# Designing a minibinder for a bacterial PsbP C-terminal domain-containing protein

Target sequence: MVTLSAASAAMAQGWRTYSAPDYGFSMLVPDDTKITTKEFGSGWGGLVGDSDGVRVIGIAKLGAPEEAREIEAFGVDVTGIPAGRWTQIDSGSGQGWSWYRTVRAQDGGRLVFGGYGVGKRGSYLLILITTPEVFNAYRPDFDKWYNSIRLN

Starting binder: PPSRSRSFASRRRREARRRRRRRFALAFFRFNVEDVGFFDDEDEIDQEWARALLRRLGASPREIEAVFRRMEEDGSSLKDAVLDVLWDFENQ

Predicted starting complex, target first:
Amino acid sequence: MVTLSAASAAMAQGWRTYSAPDYGFSMLVPDDTKITTKEFGSGWGGLVGDSDGVRVIGIAKLGAPEEAREIEAFGVDVTGIPAGRWTQIDSGSGQGWSWYRTVRAQDGGRLVFGGYGVGKRGSYLLILITTPEVFNAYRPDFDKWYNSIRLN
Amino acid sequence: PPSRSRSFASRRRREARRRRRRRFALAFFRFNVEDVGFFDDEDEIDQEWARALLRRLGASPREIEAVFRRMEEDGSSLKDAVLDVLWDFENQ
Repeated sequence: MVTLSAASAAMAQGWRTYSAPDYGFSMLVPDDTKITTKEFGSGWGGLVGDSDGVRVIGIAKLGAPEEAREIEAFGVDVTGIPAGRWTQIDSGSGQGWSWYRTVRAQDGGRLVFGGYGVGKRGSYLLILITTPEVFNAYRPDFDKWYNSIRLN
Repeated sequence: PPSRSRSFASRRRREARRRRRRRFALAFFRFNVEDVGFFDDEDEIDQEWARALLRRLGASPREIEAVFRRMEEDGSSLKDAVLDVLWDFENQ
């Protein structure tokens, strides 16, 4: 007999739209996600979303596009996962992105999945941090989250 | 010579940009500790994450271990010990 884990059942719960109109993006998050935000000045905005076993980090910089290397370096800075552990798994454009890179990184028990790039209004880094076990168990939900990101 | 002057100015601009990025990273880290509640639980995962972030911000292994030694010696919380280090970095 094979049953879904309790964590799989929890991730099948409802979703809601989170919108950050001042920074020009929106995304779906699970209903139970606690969102905390801060404005850092000079067009910088930050977001942390917490749900059981998963943390989402969002960083936006309004204005002139940042270089890809600079955006990824900020991802290294806020996760502590060394640059050599990051892998680009896709790239493209659309849904408001002029360009994006889909990335994964892993160091010890921490796994990062998400993306970064540039849209009309500025530069963005939107990633989640979890464990390999949770990521493997909820892969379709994390894909749903990632594919829901819209830049405006 | 003009090329030496431009190379020197370009290097200074890159260094200034790195310092500004580092300051935003420090401010974001502080936001996570103070407003989001990172490290409130003080479990082994939080401690490993704190080490990784301090290392990325430039703390030496000795500085990192001093954080955890201070916690043992004077009962400081992980959150408070990390904030002390962030304050030092922010005022350099």

All structures and binding effects described here come from computation rather than measurement.

## Trial 1

What does F28V+F31D+N32V+W49Y do to the starting binder?

It is predicted to weaken binding sharply, so the parent (the best design so far) stays. In the parent's first helix, F28 rests on target F40, I57, I59 and V78, and F31 on target T36, T37, K38 and F40. Shrinking one and charging the other plausibly spoils this packing, but the variant has no reliable pose to show which mutation matters.

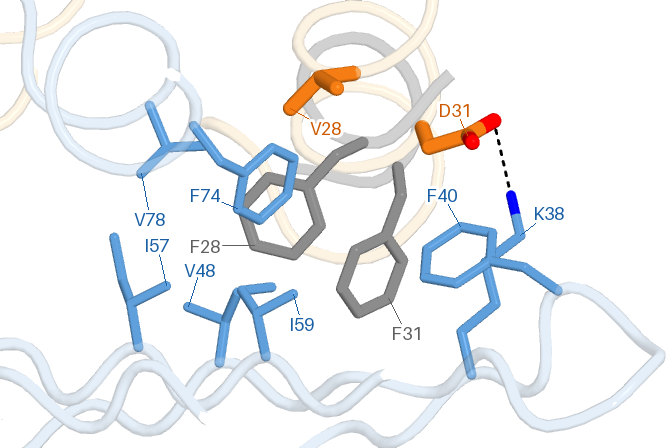
F28V and F31D near target K38, F40, I57 and V78, with old side chains gray, new ones orange and target residues blue. Here and below, any dashes link polar atoms that lie close in one sampled model; the text goes by what most predictions agree on, which may be fewer bonds.

## Trial 2

How does D35N+L53V+R56E fare?

The variant underperforms badly in silico and is discarded. In the parent's second helix, L53 touches target T79 and R56 forms a salt bridge with target D77, while D35, in the first helix, hardly engages. Glutamate at 56 would face a like charge, a possible cause, though the new contacts cannot be modelled with confidence.

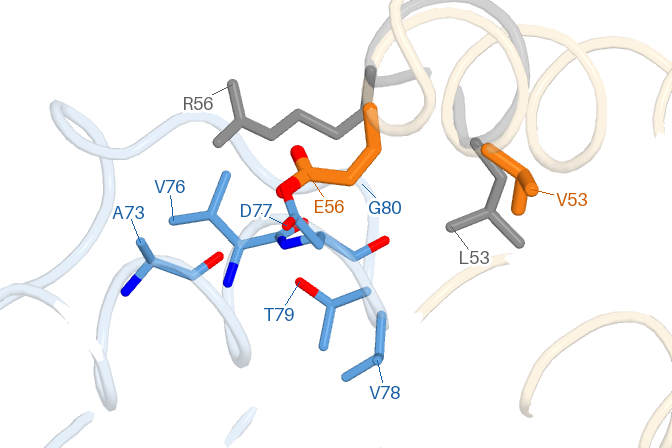
R56E and L53V overlaid on the parent's pose, near target V76, D77 and T79.

## Trial 3

What follows from R21Q+A27V+F31W+L53E?

This set is expected to reduce affinity greatly, and the parent is retained. Glutamine cannot reproduce R21's salt bridge to target E70, and glutamate puts charge where L53 packed. Binder positions 27 and 31 both gain bulk beside target F40 and might crowd it. With no dependable pose, these remain conjectures.

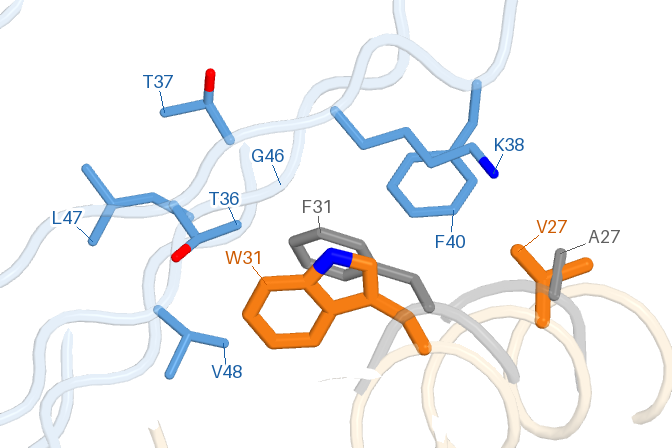
F31W and A27V superimposed on the parent's pose, near target T36, K38 and F40.

## Trial 4

How does the complex respond to F31H+V36Q+F38W?

The mutations are predicted to destabilize it severely and are dropped. The parent's F31 and V36 both touch target T36, V36 also meets target V48, and the loop residue F38 lies against target R55. The variant makes this patch more polar and bulkier, but it cannot be placed confidently, so no single substitution can be blamed.

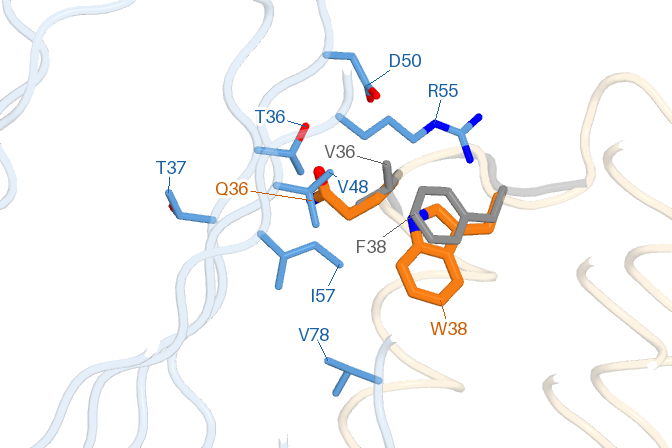
F38W and V36Q laid onto the parent's pose, near target T36, V48 and R55.

## Trial 5

What is the effect of A27Q+F28L+F31P+R56M?

Binding is predicted to weaken drastically, leaving the parent in place. Binder positions 27, 28 and 31 all contact target F40 in the parent. The variant loses two aromatic rings there and gains a proline, which tends to disrupt helices. Methionine also lacks R56's charge for pairing with target D77. No trustworthy pose emerges to separate these possibilities.

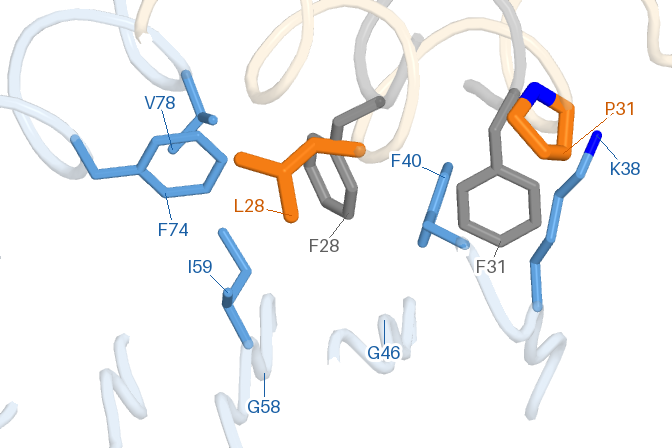
F28L and F31P overlaid on the parent's pose, near target K38, F40 and I59.

## Trial 6

How does R17Y+R21Q+R56Y compare with the parent?

It underperforms by a wide margin in silico and is set aside. The three binder arginines form salt bridges with target E66, E70 and D77, respectively. Neutralizing them together probably costs the attraction to this acidic stretch, although the variant's pose is too uncertain to confirm it.

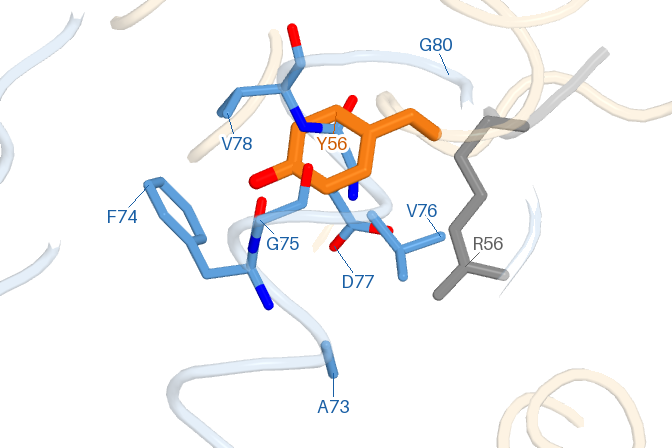
R56Y superimposed on the parent's pose, near target V76, D77 and G80.

## Trial 7

What happens with A25L+F28P+R56Q?

Affinity is expected to fall steeply, so nothing is carried forward. Proline at binder position 28 removes the ring from the hydrophobic patch around target F40 and may kink the helix. The other mutations alter the parent's A25 and R56, both touching target D77. Without a credible pose, their shares are unknown.

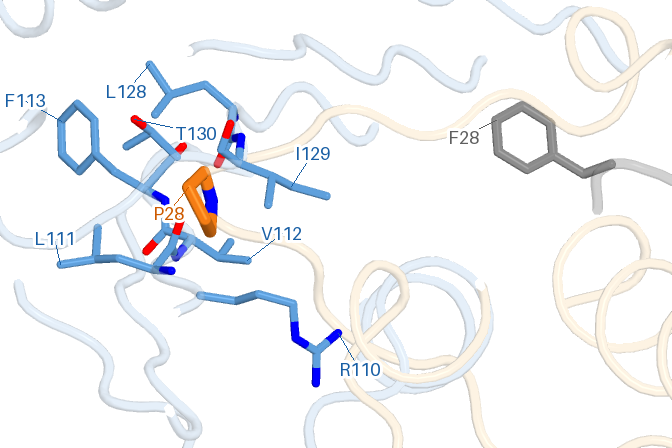
F28P laid onto the parent's pose, with target R110, F113 and I129 among the residues drawn.

## Trial 8

Where does V36S+W49Y+E72R leave the design?

The combination is predicted to destabilize the complex greatly and is rejected. The parent's W49, in the second helix, packs against target R55, R110 and I129 and hydrogen-bonds to the backbone of target T79. Serine offers less nonpolar surface than V36 to target V48, and E72, in the third helix, has no steady target contact. The variant's unreliable pose leaves the cause open.

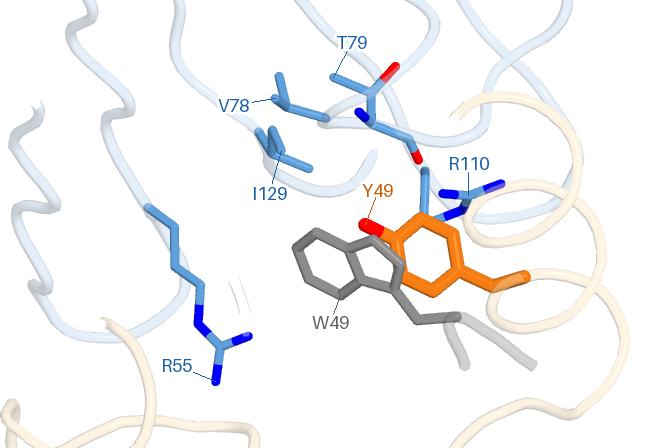
W49Y overlaid on the parent's pose, near target R55, T79, R110 and I129.

## Trial 9

What does A25N+F28L+L53F do?

It is predicted to weaken binding greatly, and the starting design remains the parent. Binder A25 and L53 touch target D77 and T79, and both grow larger. Leucine stays hydrophobic at binder position 28 but lacks phenylalanine's broad, flat face. The model gives no firm pose, though every F28 replacement so far belongs to a poor variant, suggesting that the ring matters.

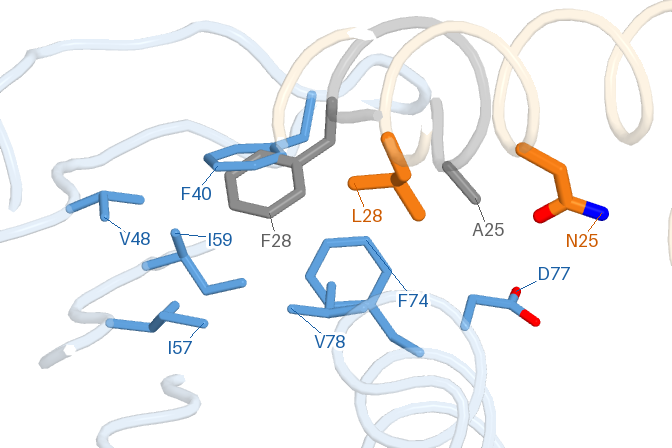
F28L and A25N near target F40, I57, D77 and V78.

## Trial 10

How does R20E+A25L+I45D+W49Y perform?

It outperforms the parent in silico and replaces it. Binder E20 hydrogen-bonds to target W44, whereas R20 had no steady partner. Binder L25 keeps alanine's contact with target D77 and extends to target F74. Binder Y49 hydrogen-bonds to the backbone of target V78 instead of T79, now packing against the latter, and position 45 stays unengaged.

The added contacts may explain the gain, but none is tested alone. A25L and W49Y appeared in poor variants earlier, so their companions evidently matter.

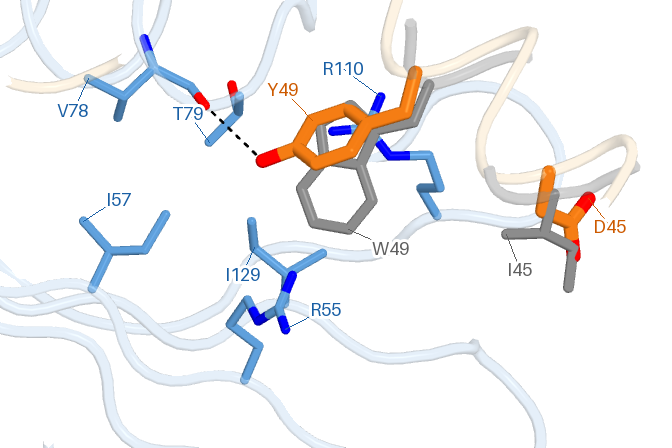
W49Y and I45D near target R55, V78, T79 and I129.

## Trial 11

What comes of adding V36Q+F38L+D46E?

The set is expected to enhance affinity and defines the next parent. Binder Q36 still packs on target V48, gives up target T36 and gains a backbone hydrogen bond with target R55. Binder L38 keeps target R55 but releases V48, which binder F28 and F31 now touch. Position 46 remains without a steady partner.

Some packing on target F74 and I59 is lost, so the benefit may reflect a small reseating of the first helix rather than any one side chain.

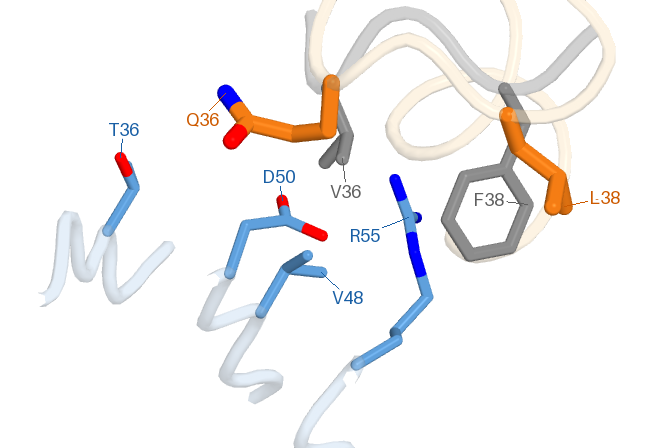
V36Q and F38L near target T36, V48 and R55.

## Trial 12

What difference does E20Q+R21Y+Q36L+L38M make?

Predicted affinity is essentially unchanged, and the parent stays. Binder Q20 loses glutamate's hydrogen bonds to target S42 and W44. Binder Y21 replaces arginine's salt bridge to target D77 with a hydrogen bond, still packing on target W44 and F74. Binder M38 disengages, while L36 adds packing on target T36 and F28 regains target I59. Extra packing may offset the polar losses.

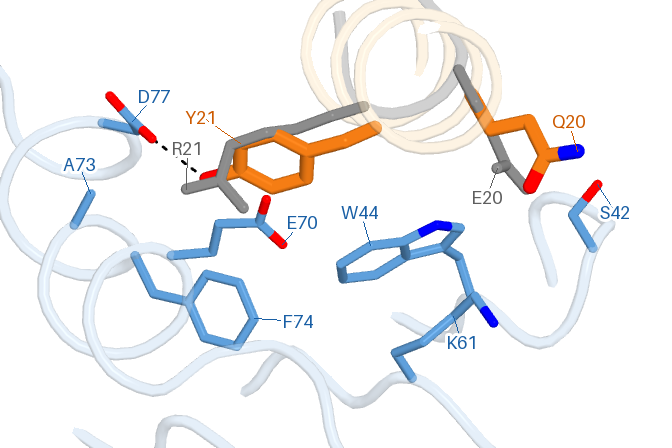
R21Y and E20Q near target S42, W44, F74 and D77.

## Trial 13

How does the design respond to F31H+N32V+L38W?

These mutations are predicted to stabilize the complex and are carried forward. Binder H31 retains ring packing on target K38, F40 and V48 while hydrogen-bonding to target T36. The large indole of binder W38 covers target V48, R55 and I57, where leucine reached only R55. Binder V32 loses asparagine's hydrogen bond to target R55, and E20 and R21 leave target W44.

Broader coverage of the target's strands plausibly outweighs those losses. H31, Q36 and W38 together fared badly in trial 4, so their value appears to depend on the rest of the binder.

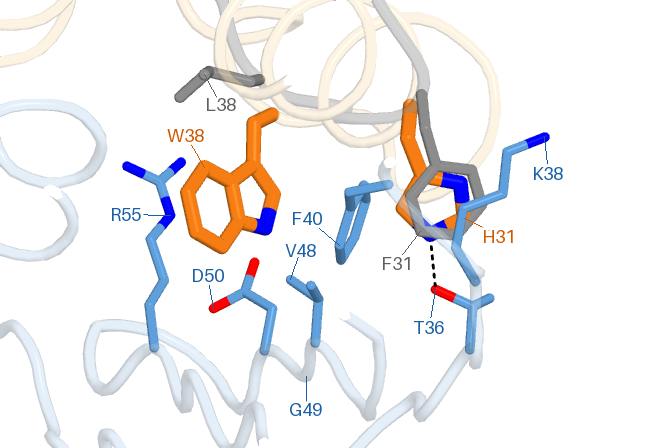
F31H and L38W near target T36, F40, V48 and R55.

## Trial 14

What results from R14E+A27N+R56N?

The variant roughly matches the parent in silico and is not adopted. Binder N56 trades arginine's salt bridge for hydrogen bonds to the backbone of target V76 and D77. Binder N27 still touches target F40 and adds a hydrogen bond to its backbone, while position 14 has no steady contact either way. These bonds may compensate, and the salt bridge looks dispensable in this setting.

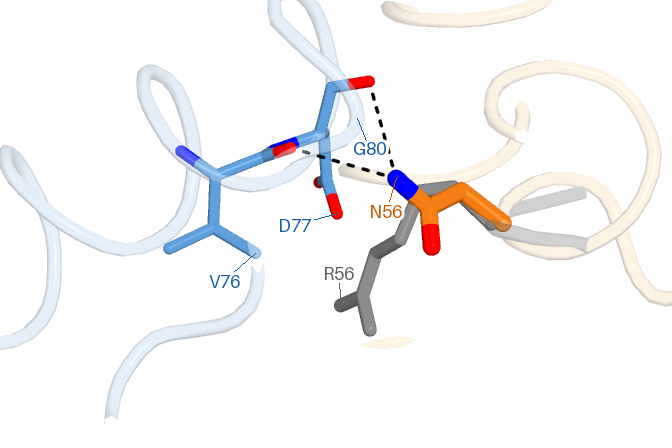
R56N near target V76, D77 and G80.

## Trial 15

What is the effect of F24A+E42A+M71V?

Predicted binding stays about level, and the parent is kept. Binder F24 spans target F40, W44, I59, F74 and V78, whereas alanine reaches only F40 and F74. Positions 42 and 71 have no steady target contacts. Elsewhere, binder R21 gains a salt bridge to target E70, while E20 loses one to target K61. The contacts do not clearly explain why removing the ring costs so little.

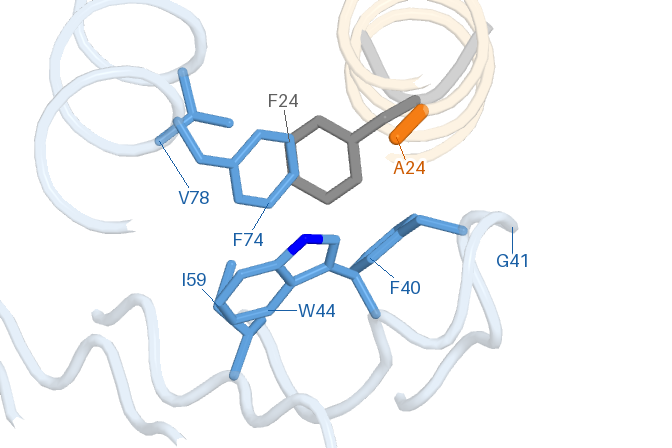
F24A near target F40, W44, I59 and F74.

## The resulting design and what the target favors

The best design comes from trial 13 and includes the mutations of trials 10 and 11, with tryptophan ending up at position 38. It far outperforms the start in silico and has a confidently modelled interface.

Final binder: PPSRSRSFASRRRREARRRERRRFLLAFFRHVVEDQGWFDDEDEDEQEYARALLRRLGASPREIEAVFRRMEEDGSSLKDAVLDVLWDFENQ

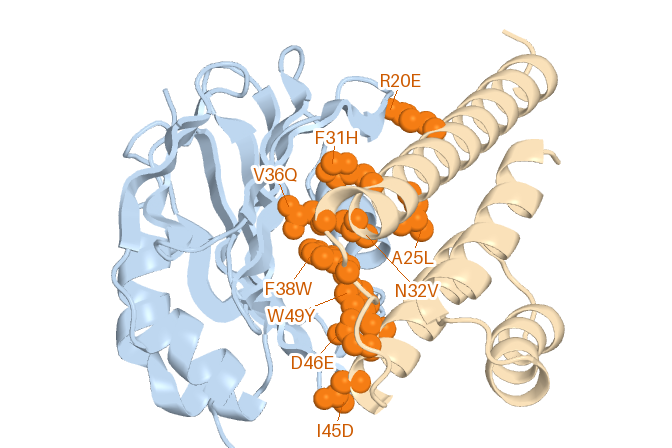
The whole final complex, with the target pale blue, the binder pale orange and side chains that differ from the start as orange spheres.

The predictions favor phenylalanine at binder position 28, against target F40, I57 and V78, and leucine at 53, beside target V78. Neither is replaced without a large predicted loss, although always alongside other mutations. Binder F24 also packs broadly but appears more expendable.

Along the target's strands, the favored combination offers both packing and hydrogen bonding: binder H31 and Q36 at target T36 and V48, and W38 over target V48, R55 and I57. Binder Y49 hydrogen-bonds to the backbone of target V78 while packing on target R110 and I129.

Complementary charges complete the modelled interface. Binder R17 pairs with target E70, R21 and R56 with target D77, E20 with target K61, and E46 with target R55. Neutral hydrogen-bond donors can sometimes stand in, as tyrosine at 21 and asparagine at 56 suggest.

The predictions argue against prolines in the first helix, acids at binder positions 31, 53 or 56, and stripping the interface arginines all at once. Each lesson rests on combined mutations, and the same substitution can fare very differently in another parent.